# Antibody Fv variants against a LytTR family DNA-binding protein

The target is a LytTR family DNA-binding domain-containing protein from Cyclobacteriaceae.

Target sequence (residues cited without a prefix): MPVSKIYLLESVGNYVRVFYENQQPLLHKSLTYLEQKLPEDLFFRANRQYMFNLDFISQIEPYFNSTLLIVMKSGHKIDLSQRQSAKFREITGV

Starting Fv (heavy chain H: and light chain L:, each numbered sequentially): VH: EVHLVESGGGLVQPGRSLRLSCAASGFTFKKNTMHWVRQAPGKGLEWVSDISRAEGSTGYADSVKGRFTVSRDNAKNSLYLQMNSLRGEDTAIYYCAKVINILSRSSNENKAVWGQGTTVTVSS VL: DIQMTQSPILLSASVGDRVTITCRASQSVYSSLNWYQQRTNGSPRLLIYAASKLQSGVPSRFSGSGSGTDFTLTINSLQPDDEADYYCQQDTGLGVYTFGAGTRLEIK

A model of the two together, with the target as the first chain:
């Protein structure tokens, strides 16, 4: 499974759902584990539930309390925490 | 200014091979996903292949899978398409394309750009 | 694969007209829909991305709308340089990047 074609990682119980093309395989790993293994220049940890690939963002919208809403090309809408929104702006300049 | 210049097209017989090149300038090549798109004479656009910016992960249209190989050389700011077992239906203008990078404030990165294309003709 | 159906195939209009071109996807592509212009003997040029976002340098008389399966490109106050072929394209990240078959816009 090519890492750069994974567009979204979702925490589901004790598993992570990996979004890759038309497939959504489950890995018995945590997002925290995967965050340490995946390329820092491709993926961004949004919150406890999601990590997403920067190359698959469709739109970025302002949201509550100076947070950001990330709209993925796949239609998923991902809320960033206040801390992660500030970090996202710093890294990307948005 | 972003420039993409394709080369390597020509007339070849069915079953033969060609290698296309795309020279890039005016943007940070290694940070951008690159695409090949083709257009048969009198026809519309058809996506052929892409190659990611990070590990060089590749994707292919079903019509070319197994026959075409996309690659990149980031040191030379170059994108390549190796086309093997060419068929008549591969006859087209082949375009190299950079997609828009919505995360960049740079006008060169935040803009989609296509080359002028290189023509491949596969004929007996 | 997601199929993209454009209509009309051919459109003829006069300078100053408002014209619309439609694109229908075989399944939802959300807002991951792009519009390209290709003038005779020219390379494709991106006009609209994310269904409705104008690329820098594209005149504001171009606009895009729609989401899900039905999308529209609108050209207000048609200009002579707008004579071209127009293509929609989906880029949802499902591994392929499907284009519509195109719409030829001719100026009377």
């Amino acid at each position: 499974m090519p890492v750069s074609k994974i567009y979204l990682l979702e925490s589901v119980g004790n598993y992570v759902r990996v979004f890759y093309e038309n497939q959504q395989p489950l890995l018995h790993k945590s997002l925290t584990y995967l965050e340490q293994k995946l390329p820092e220049d491709l993926f961004f940890r949004a919150n406890r539930q999601y990590m997403f690939n920067l190359d698959f963002i469709s739109q970025i919208e302002p949201y509550f309390n100076s947070t950001l809403l990330i709209v993925m090309k796949s239609g998923h809408k991902i809320d960033l925490s206040q801390r992660q929104s500030a970090k996202f702006r710093e890294i990307t300049g948005v | 200014e972003v420039h993409l210049v394709e080369s390597g097209g020509g007339l070849v017989q069915p079953g033969r091979s060609l290698r296309l090149s795309c020279a890039a300038s005016g943007f940070t090549f290694k940070k951008n996903t690159m695409h090949w798109v083709r257009q048969a004479p009198g026809k519309g656009l058809e996506w052929v292949s892409d190659i990611s910016r990070a590990e060089g992960s590749t994707g292919y249209a079903d019509s070319v899978k197994g026959r075409f190989t996309v690659s990149r050389d980031n040191a030379k700011n170059s994108l390549y398409l190796q086309m093997n077992s060419l068929r008549g239906e591969d006859t087209a203008i082949y375009y190299c394309a950079k997609v828009i990078n919505i995360l960049s404030r740079s006008s060169n990165e935040n803009k989609a750009v296509w080359g002028q294309g290189t023509t491949v003709t596969v004929s007996s | 694969d997601i199929q993209m159906t454009q209509s009309p195939i051919l459109l003829s209009a006069s300078v100053g007209d408002r014209v619309t071109i439609t694109c229908r996807a075989s399944q939802s592509v959300y807002s991951s829909l792009n519009w390209y212009q290709q003038r005779t003997n020219g390379s494709p040029r991106l006009l609209i991305y994310a269904a409705s976002k104008l690329q820098s340098g594209v005149p504001s008389r171009f606009s895009g709308s729609g989401s899900g399966t039905d999308f529209t490109l609108t050209i207000n106050s048609l200009q002579p340089d707008d004579e071209a072929d127009y293509y929609c394209q989906q880029d949802t990240g499902l591994g392929v990047y499907t284009f519509g078959a195109g719409t030829r816009l001719e100026i009377k």

All structures and binding outcomes here come from a structure prediction model, and none has been measured experimentally.

Variant 1. H:E55D, in CDR-H2, leaves predicted binding about unchanged. H:Glu55 has no consistent contact with the target in the starting design, whereas H:Asp55 forms a hydrogen bond to Ser4, in a helical stretch near the target's N-terminus. The replacement keeps the negative charge and shortens the side chain by one methylene, but the new bond brings no evident benefit in this setting. The starting design remains the parent, meaning the best design so far, from which the next variant is made.

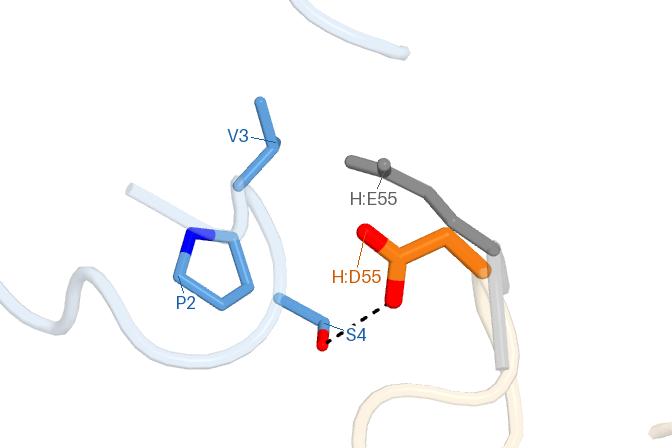
H:E55D beside target Pro2, Val3 and Ser4, with the old side chain in gray, the new one in orange and target residues in blue. These views use one predicted model apiece and draw its polar contacts as dashes; the text follows the consensus of the predictions, so the two can differ.

Variant 2. L:S32D, in CDR-L1, is disfavored by the calculation. L:Ser32 rests against target Lys73 and hydrogen bonds to its backbone. The aspartate still lies against Lys73 but bonds to Ser58 instead, and the heavy chain loses both the H:Ser52 bond to Ser4 and the H:Ser57 contact with Lys5. An acid next to a lysine might look attractive, yet no salt bridge appears. The larger side chain may instead disturb how the Fv sits on the target. The parent is kept.

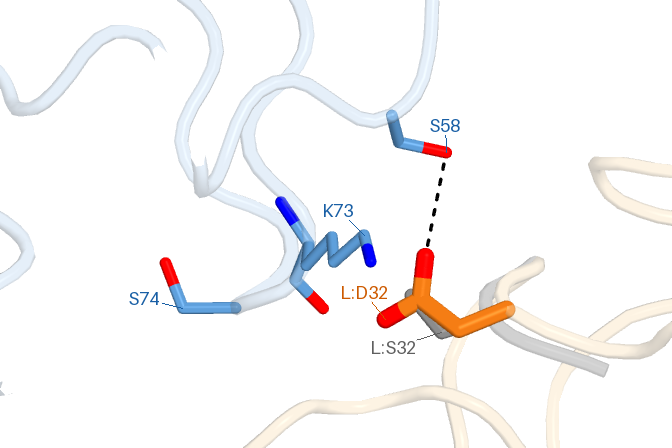
L:S32D with target Ser58, Lys73 and Ser74.

Variant 3. H:T33N + H:S52R + L:L94N improves predicted binding. In CDR-H1, H:Thr33 only grazes target Asp55, while the amide of H:Asn33 hydrogen bonds to it. In CDR-H2, H:Arg52 gives up the serine's bond to Ser4 and lays its long side chain against Ser4 and Phe56. In CDR-L3, the leucine that lay on Glu21 becomes an asparagine with only faint contact to Glu21 and Asn22. A hydrogen bond donor for an acid, wider packing and the removal of a hydrophobic group from beside a charge could each help, but their effects are not separated here. All three replacements pass into the new parent.

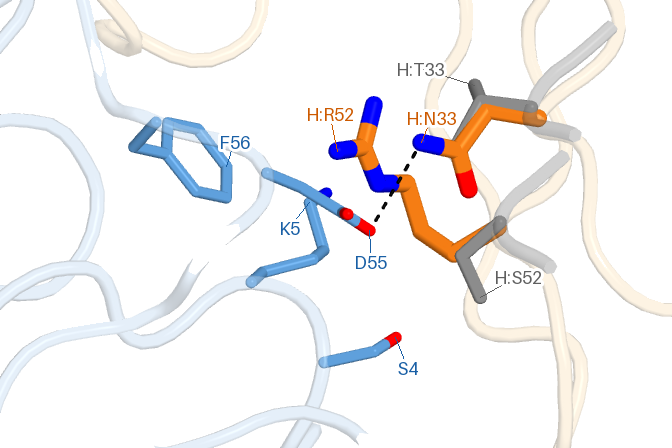
H:S52R and H:T33N with target Ser4, Lys5, Asp55 and Phe56.

Variant 4. H:E55D, now made in the new parent, is predicted to stabilize the complex. Here H:Glu55 already lies against target Ser4 and hydrogen bonds to its side chain and backbone. H:Asp55 keeps these interactions and adds a bond to the backbone of Val3, while H:Arg105 gains packing against Gly93. The shorter side chain probably places the carboxylate better at the start of the helix, where exposed backbone NH groups tend to welcome an acid. Since the same replacement is neutral in variant 1, its value depends on the surrounding sequence. This variant becomes the parent.

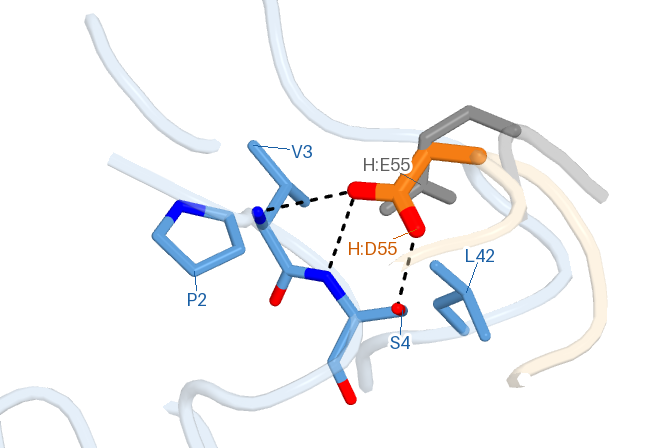
H:E55D with target Pro2, Val3, Ser4 and Leu42.

Variant 5. With H:D55S + H:S57G + H:K111E, predicted binding is reduced. H:Ser55 only brushes Val3, Ser4 and Leu42, making none of the aspartate's hydrogen bonds. H:Gly57 bonds to Ser4 through its backbone but lacks the serine's packing on Pro2 and Lys5. Position H:111, in CDR-H3, has no lasting target contact with either charge. A salt bridge that the parent makes between H:Arg52 and target Asp55 also disappears. Loss of the carboxylate at H:55 is a plausible cause, though the combination does not isolate it. None of these replacements enters the parent.

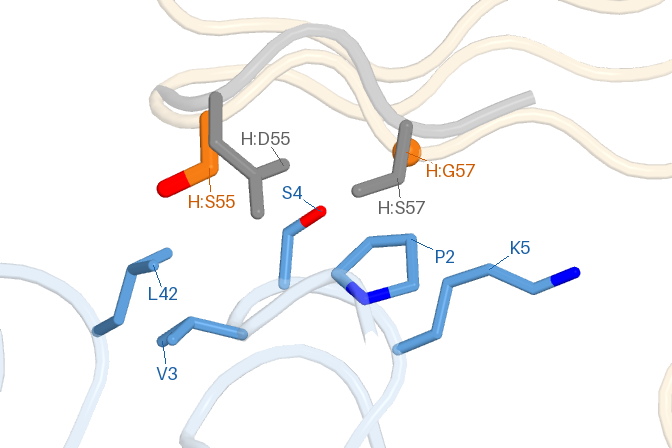
H:D55S and H:S57G with target Pro2, Val3, Ser4, Lys5 and Leu42.

Variant 6. The calculation strongly disfavors H:G59L + H:I102L + L:G93S. H:Leu59, like the glycine before it, hardly meets Lys5. In CDR-H3, H:Leu102 keeps the isoleucine's contact with Ile57 and extends to Ser58, and neighboring H:Leu103 gains contact with Thr92. L:Ser93 settles against Tyr7 and Phe56, which the glycine only skims. Meanwhile, packing is lost between H:Arg52 and Phe56, H:Ser57 and Lys5, and L:Asp91 and Lys73. Putting side chains on two glycines may displace established interactions, although the altered branching at H:102 could also matter. The parent stays as it is.

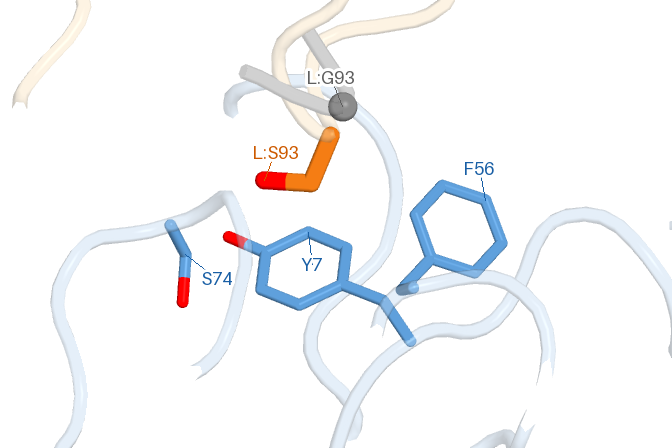
L:G93S with target Tyr7, Phe56 and Ser74.

Variant 7. H:R105I, in CDR-H3, is about level with the parent by the score. H:Arg105 lies against Gly93, near the target's C-terminus, and hydrogen bonds to its backbone. The isoleucine side chain cannot form that bond and scarcely reaches the residue. Losing both interactions at no clear cost suggests that they contribute little. The parent retains its arginine.

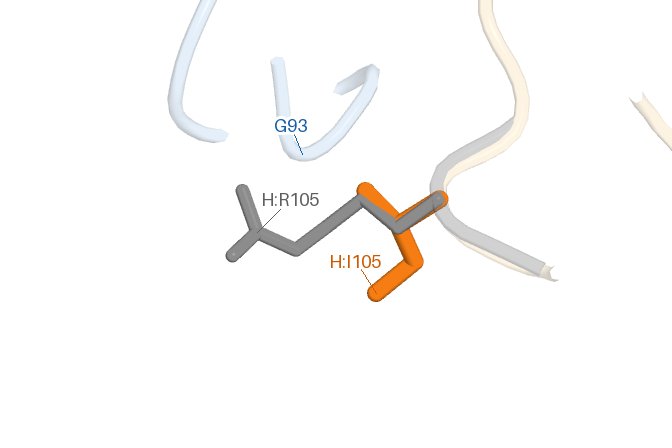
H:R105I with target Gly93.

Variant 8. H:R52N + H:R105T + L:S32G is predicted to destabilize the complex severely. H:Asn52 still meets Ser4 but has neither the arginine's contact with Phe56 nor its salt bridge to target Asp55. H:Thr105 and L:Gly32 lose the hydrogen bonds and most of the contact with Gly93 and Lys73, respectively. Other parts of CDR-H2 loosen too: H:Arg53 loses its salt bridge to Asp41 and its packing on Leu42, and H:Asp55 no longer bonds to the Val3 backbone. Given the tolerance at H:105 in variant 7, the other two replacements are the likelier causes, with the losses along CDR-H2 hinting at H:52. The variant is dropped.

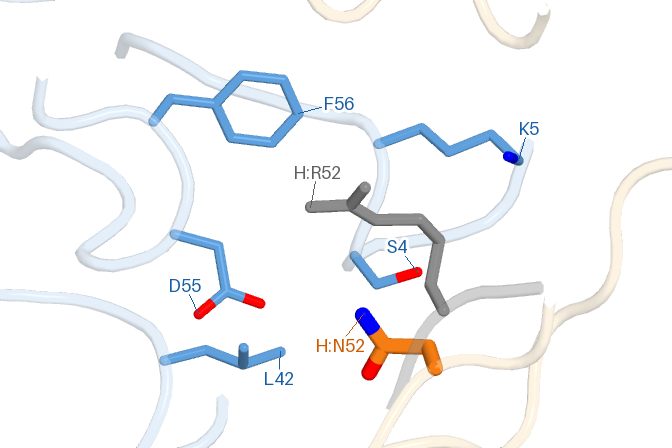
H:R52N with target Ser4, Lys5, Leu42, Asp55 and Phe56.

Variant 9. L:S32Q is inferior to the parent by the score. The glutamine touches both Ser58 and Lys73, but it exchanges the serine's hydrogen bond to the Lys73 backbone for one to Ser58, and L:Asp91 loses its packing against Lys73. Aspartate makes the same exchange in variant 2. Because a neutral and an acidic residue both fare poorly, size seems a better explanation than charge. L:Ser32 stays.

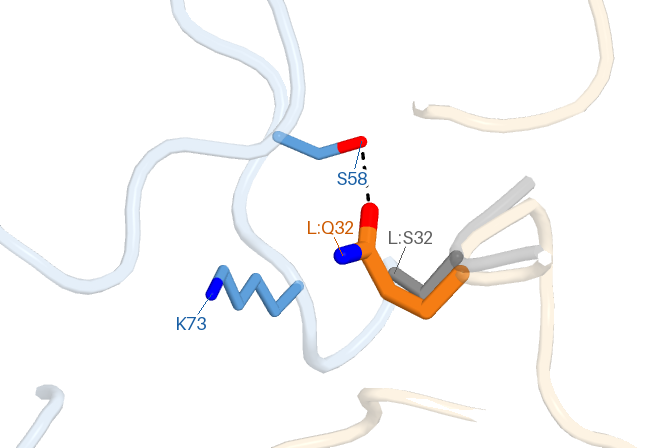
L:S32Q with target Ser58 and Lys73.

Variant 10. After L:S32A, predicted binding is essentially unchanged. Alanine preserves the packing against Lys73 but has no hydroxyl to bond to its backbone. That hydrogen bond therefore appears dispensable, which supports the idea that aspartate and glutamine suffer from their extra bulk. With no gain from alanine, the parent keeps serine.

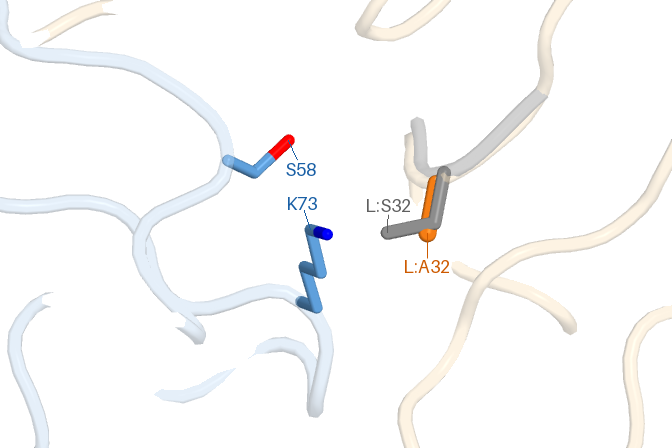
L:S32A with target Ser58 and Lys73.

Variant 11. H:G59Y, in CDR-H2, reduces predicted binding. The tyrosine rests on Lys5, which the glycine hardly contacts, but H:Arg52 comes away from Phe56 and L:Asp91 loses its packing on Lys73. Both losses also accompany leucine at this position in variant 6. A bulky residue at H:59 thus seems to disrupt more useful packing than it supplies. The replacement is not adopted.

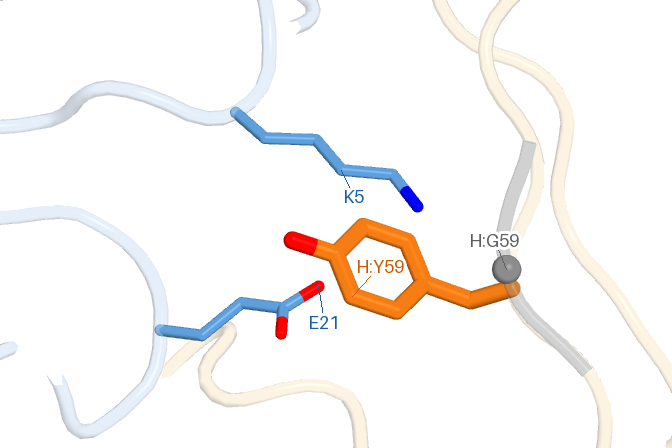
H:G59Y with target Lys5 and Glu21.

Variant 12. The calculation disfavors L:Y30V, in CDR-L1. L:Tyr30 covers Ser74 and Gly75 in a target loop, whereas the smaller valine reaches only Gly75. L:Ser32 and L:Asp91 both lose their packing against the adjacent Lys73, and H:Ser57 parts from Lys5. A new contact between H:Leu103 and Thr92 does not compensate. The broad aromatic ring probably suits these small target residues and helps seat the light chain along the loop. Tyrosine remains in the parent.

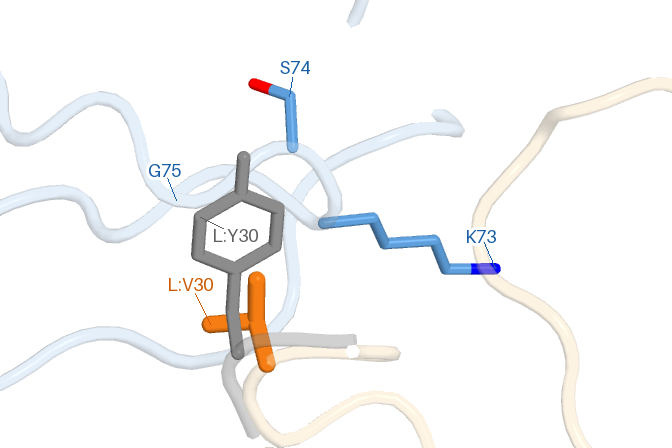
L:Y30V with target Lys73, Ser74 and Gly75.

Variant 13. H:S57G on its own is favored by the calculation. H:Ser57 lies against Pro2 and Lys5 and hydrogen bonds to Ser4, while glycine only skims them. H:Asp55 gains packing on Pro2, and H:Arg105 loses its packing on Gly93. The contacts alone do not explain the improvement, though removing the side chain may let CDR-H2 fit more comfortably around the target's N-terminus. The result also suggests that the setback in variant 5 depends on the replacements that accompany this one there. This variant becomes the parent.

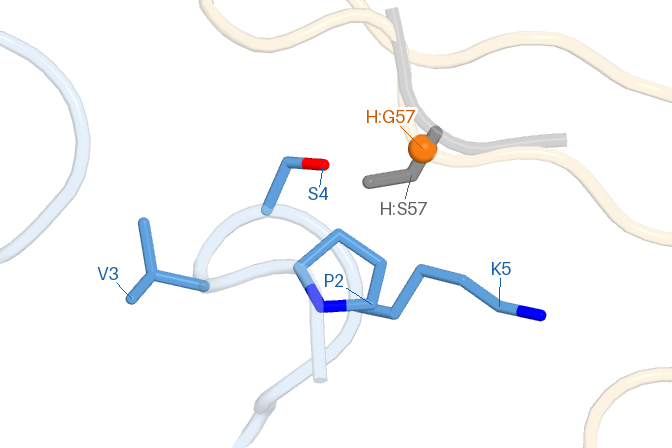
H:S57G with target Pro2, Val3, Ser4 and Lys5.

Variant 14. H:R105N is neither clearly favored nor disfavored by the calculation. In this parent, H:Arg105 offers only a hydrogen bond to the Gly93 backbone, and the shorter asparagine loses it and makes just a glancing contact. A polar residue is therefore tolerated here much as a hydrophobic one is in variant 7. The parent is unchanged.

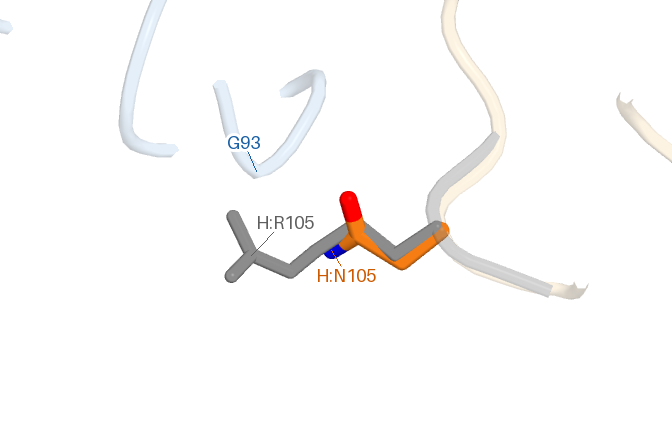
H:R105N with target Gly93.

Variant 15. H:N33T + H:G57S + L:N94L, which restores three starting residues, is far inferior by the score. H:Thr33 loses the hydrogen bond to target Asp55, H:Ser57 again touches Pro2 and bonds to Ser4, and L:Leu94 returns to Glu21. Packing is lost between H:Arg53 and Leu42 and between H:Asp55 and Pro2, although CDR-H3 gains contacts with Phe88 and Gly93. Variant 13 implies that serine at H:57 accounts for some of the decline, but any remainder cannot be divided between H:33 and L:94. The parent is retained.

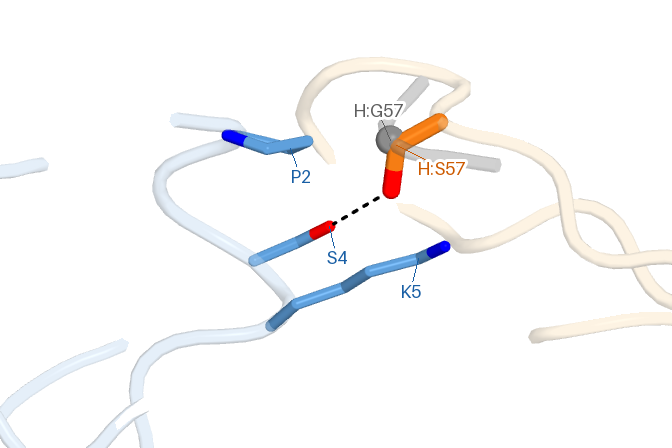
H:G57S with target Pro2, Ser4 and Lys5.

The best design overall is variant 13, which carries H:T33N + H:S52R + H:E55D + H:S57G + L:L94N. Its predicted binding is greatly improved over the start, and its interface is modelled with confidence.

Final Fv: VH: EVHLVESGGGLVQPGRSLRLSCAASGFTFKKNNMHWVRQAPGKGLEWVSDIRRADGGTGYADSVKGRFTVSRDNAKNSLYLQMNSLRGEDTAIYYCAKVINILSRSSNENKAVWGQGTTVTVSS VL: DIQMTQSPILLSASVGDRVTITCRASQSVYSSLNWYQQRTNGSPRLLIYAASKLQSGVPSRFSGSGSGTDFTLTINSLQPDDEADYYCQQDTGNGVYTFGAGTRLEIK

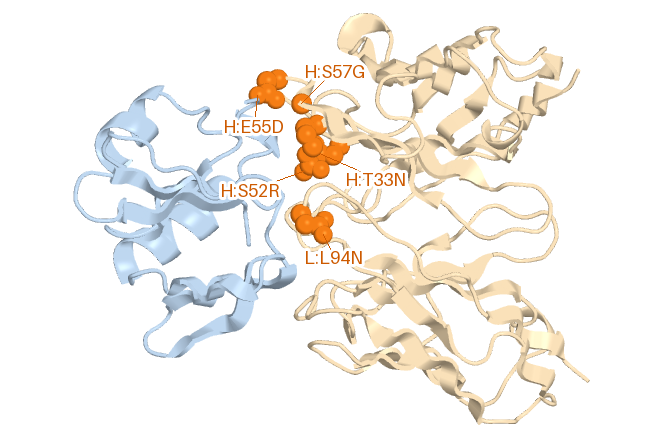
The whole final complex, with the target in pale blue, the binder in pale orange and the side chains that differ from the start as orange spheres.

Against this target, the predictions favor a heavy chain that combines charged anchors with small neighbors. Aspartate at H:55 suits the helix start at Val3 and Ser4. A long arginine at H:52 spans Ser4, Lys5 and Phe56, and the amide of H:Asn33 bonds to target Asp55. These last two are supported only in combination with each other and with the polar L:Asn94. H:Arg53 forms salt bridges to target Asp41 and Asp55, H:Ala54 meets Leu42, and H:Ile102 and H:Leu103 cover the hydrophobic patch of Leu54 and Ile57, though none of these four is tested alone.

On the light chain, the predictions favor tyrosine at L:30 over Ser74 and Gly75, and a small serine or alanine at L:32 beside the salt bridge from L:Asp91 to Lys73. They are largely indifferent to the single replacements tried at H:105 and prefer glycine at H:57 and H:59. The changes to avoid are bulk at H:59, longer side chains at L:32, loss of the ring at L:30 and, less certainly, removal of the charged side chains at H:52 and H:55.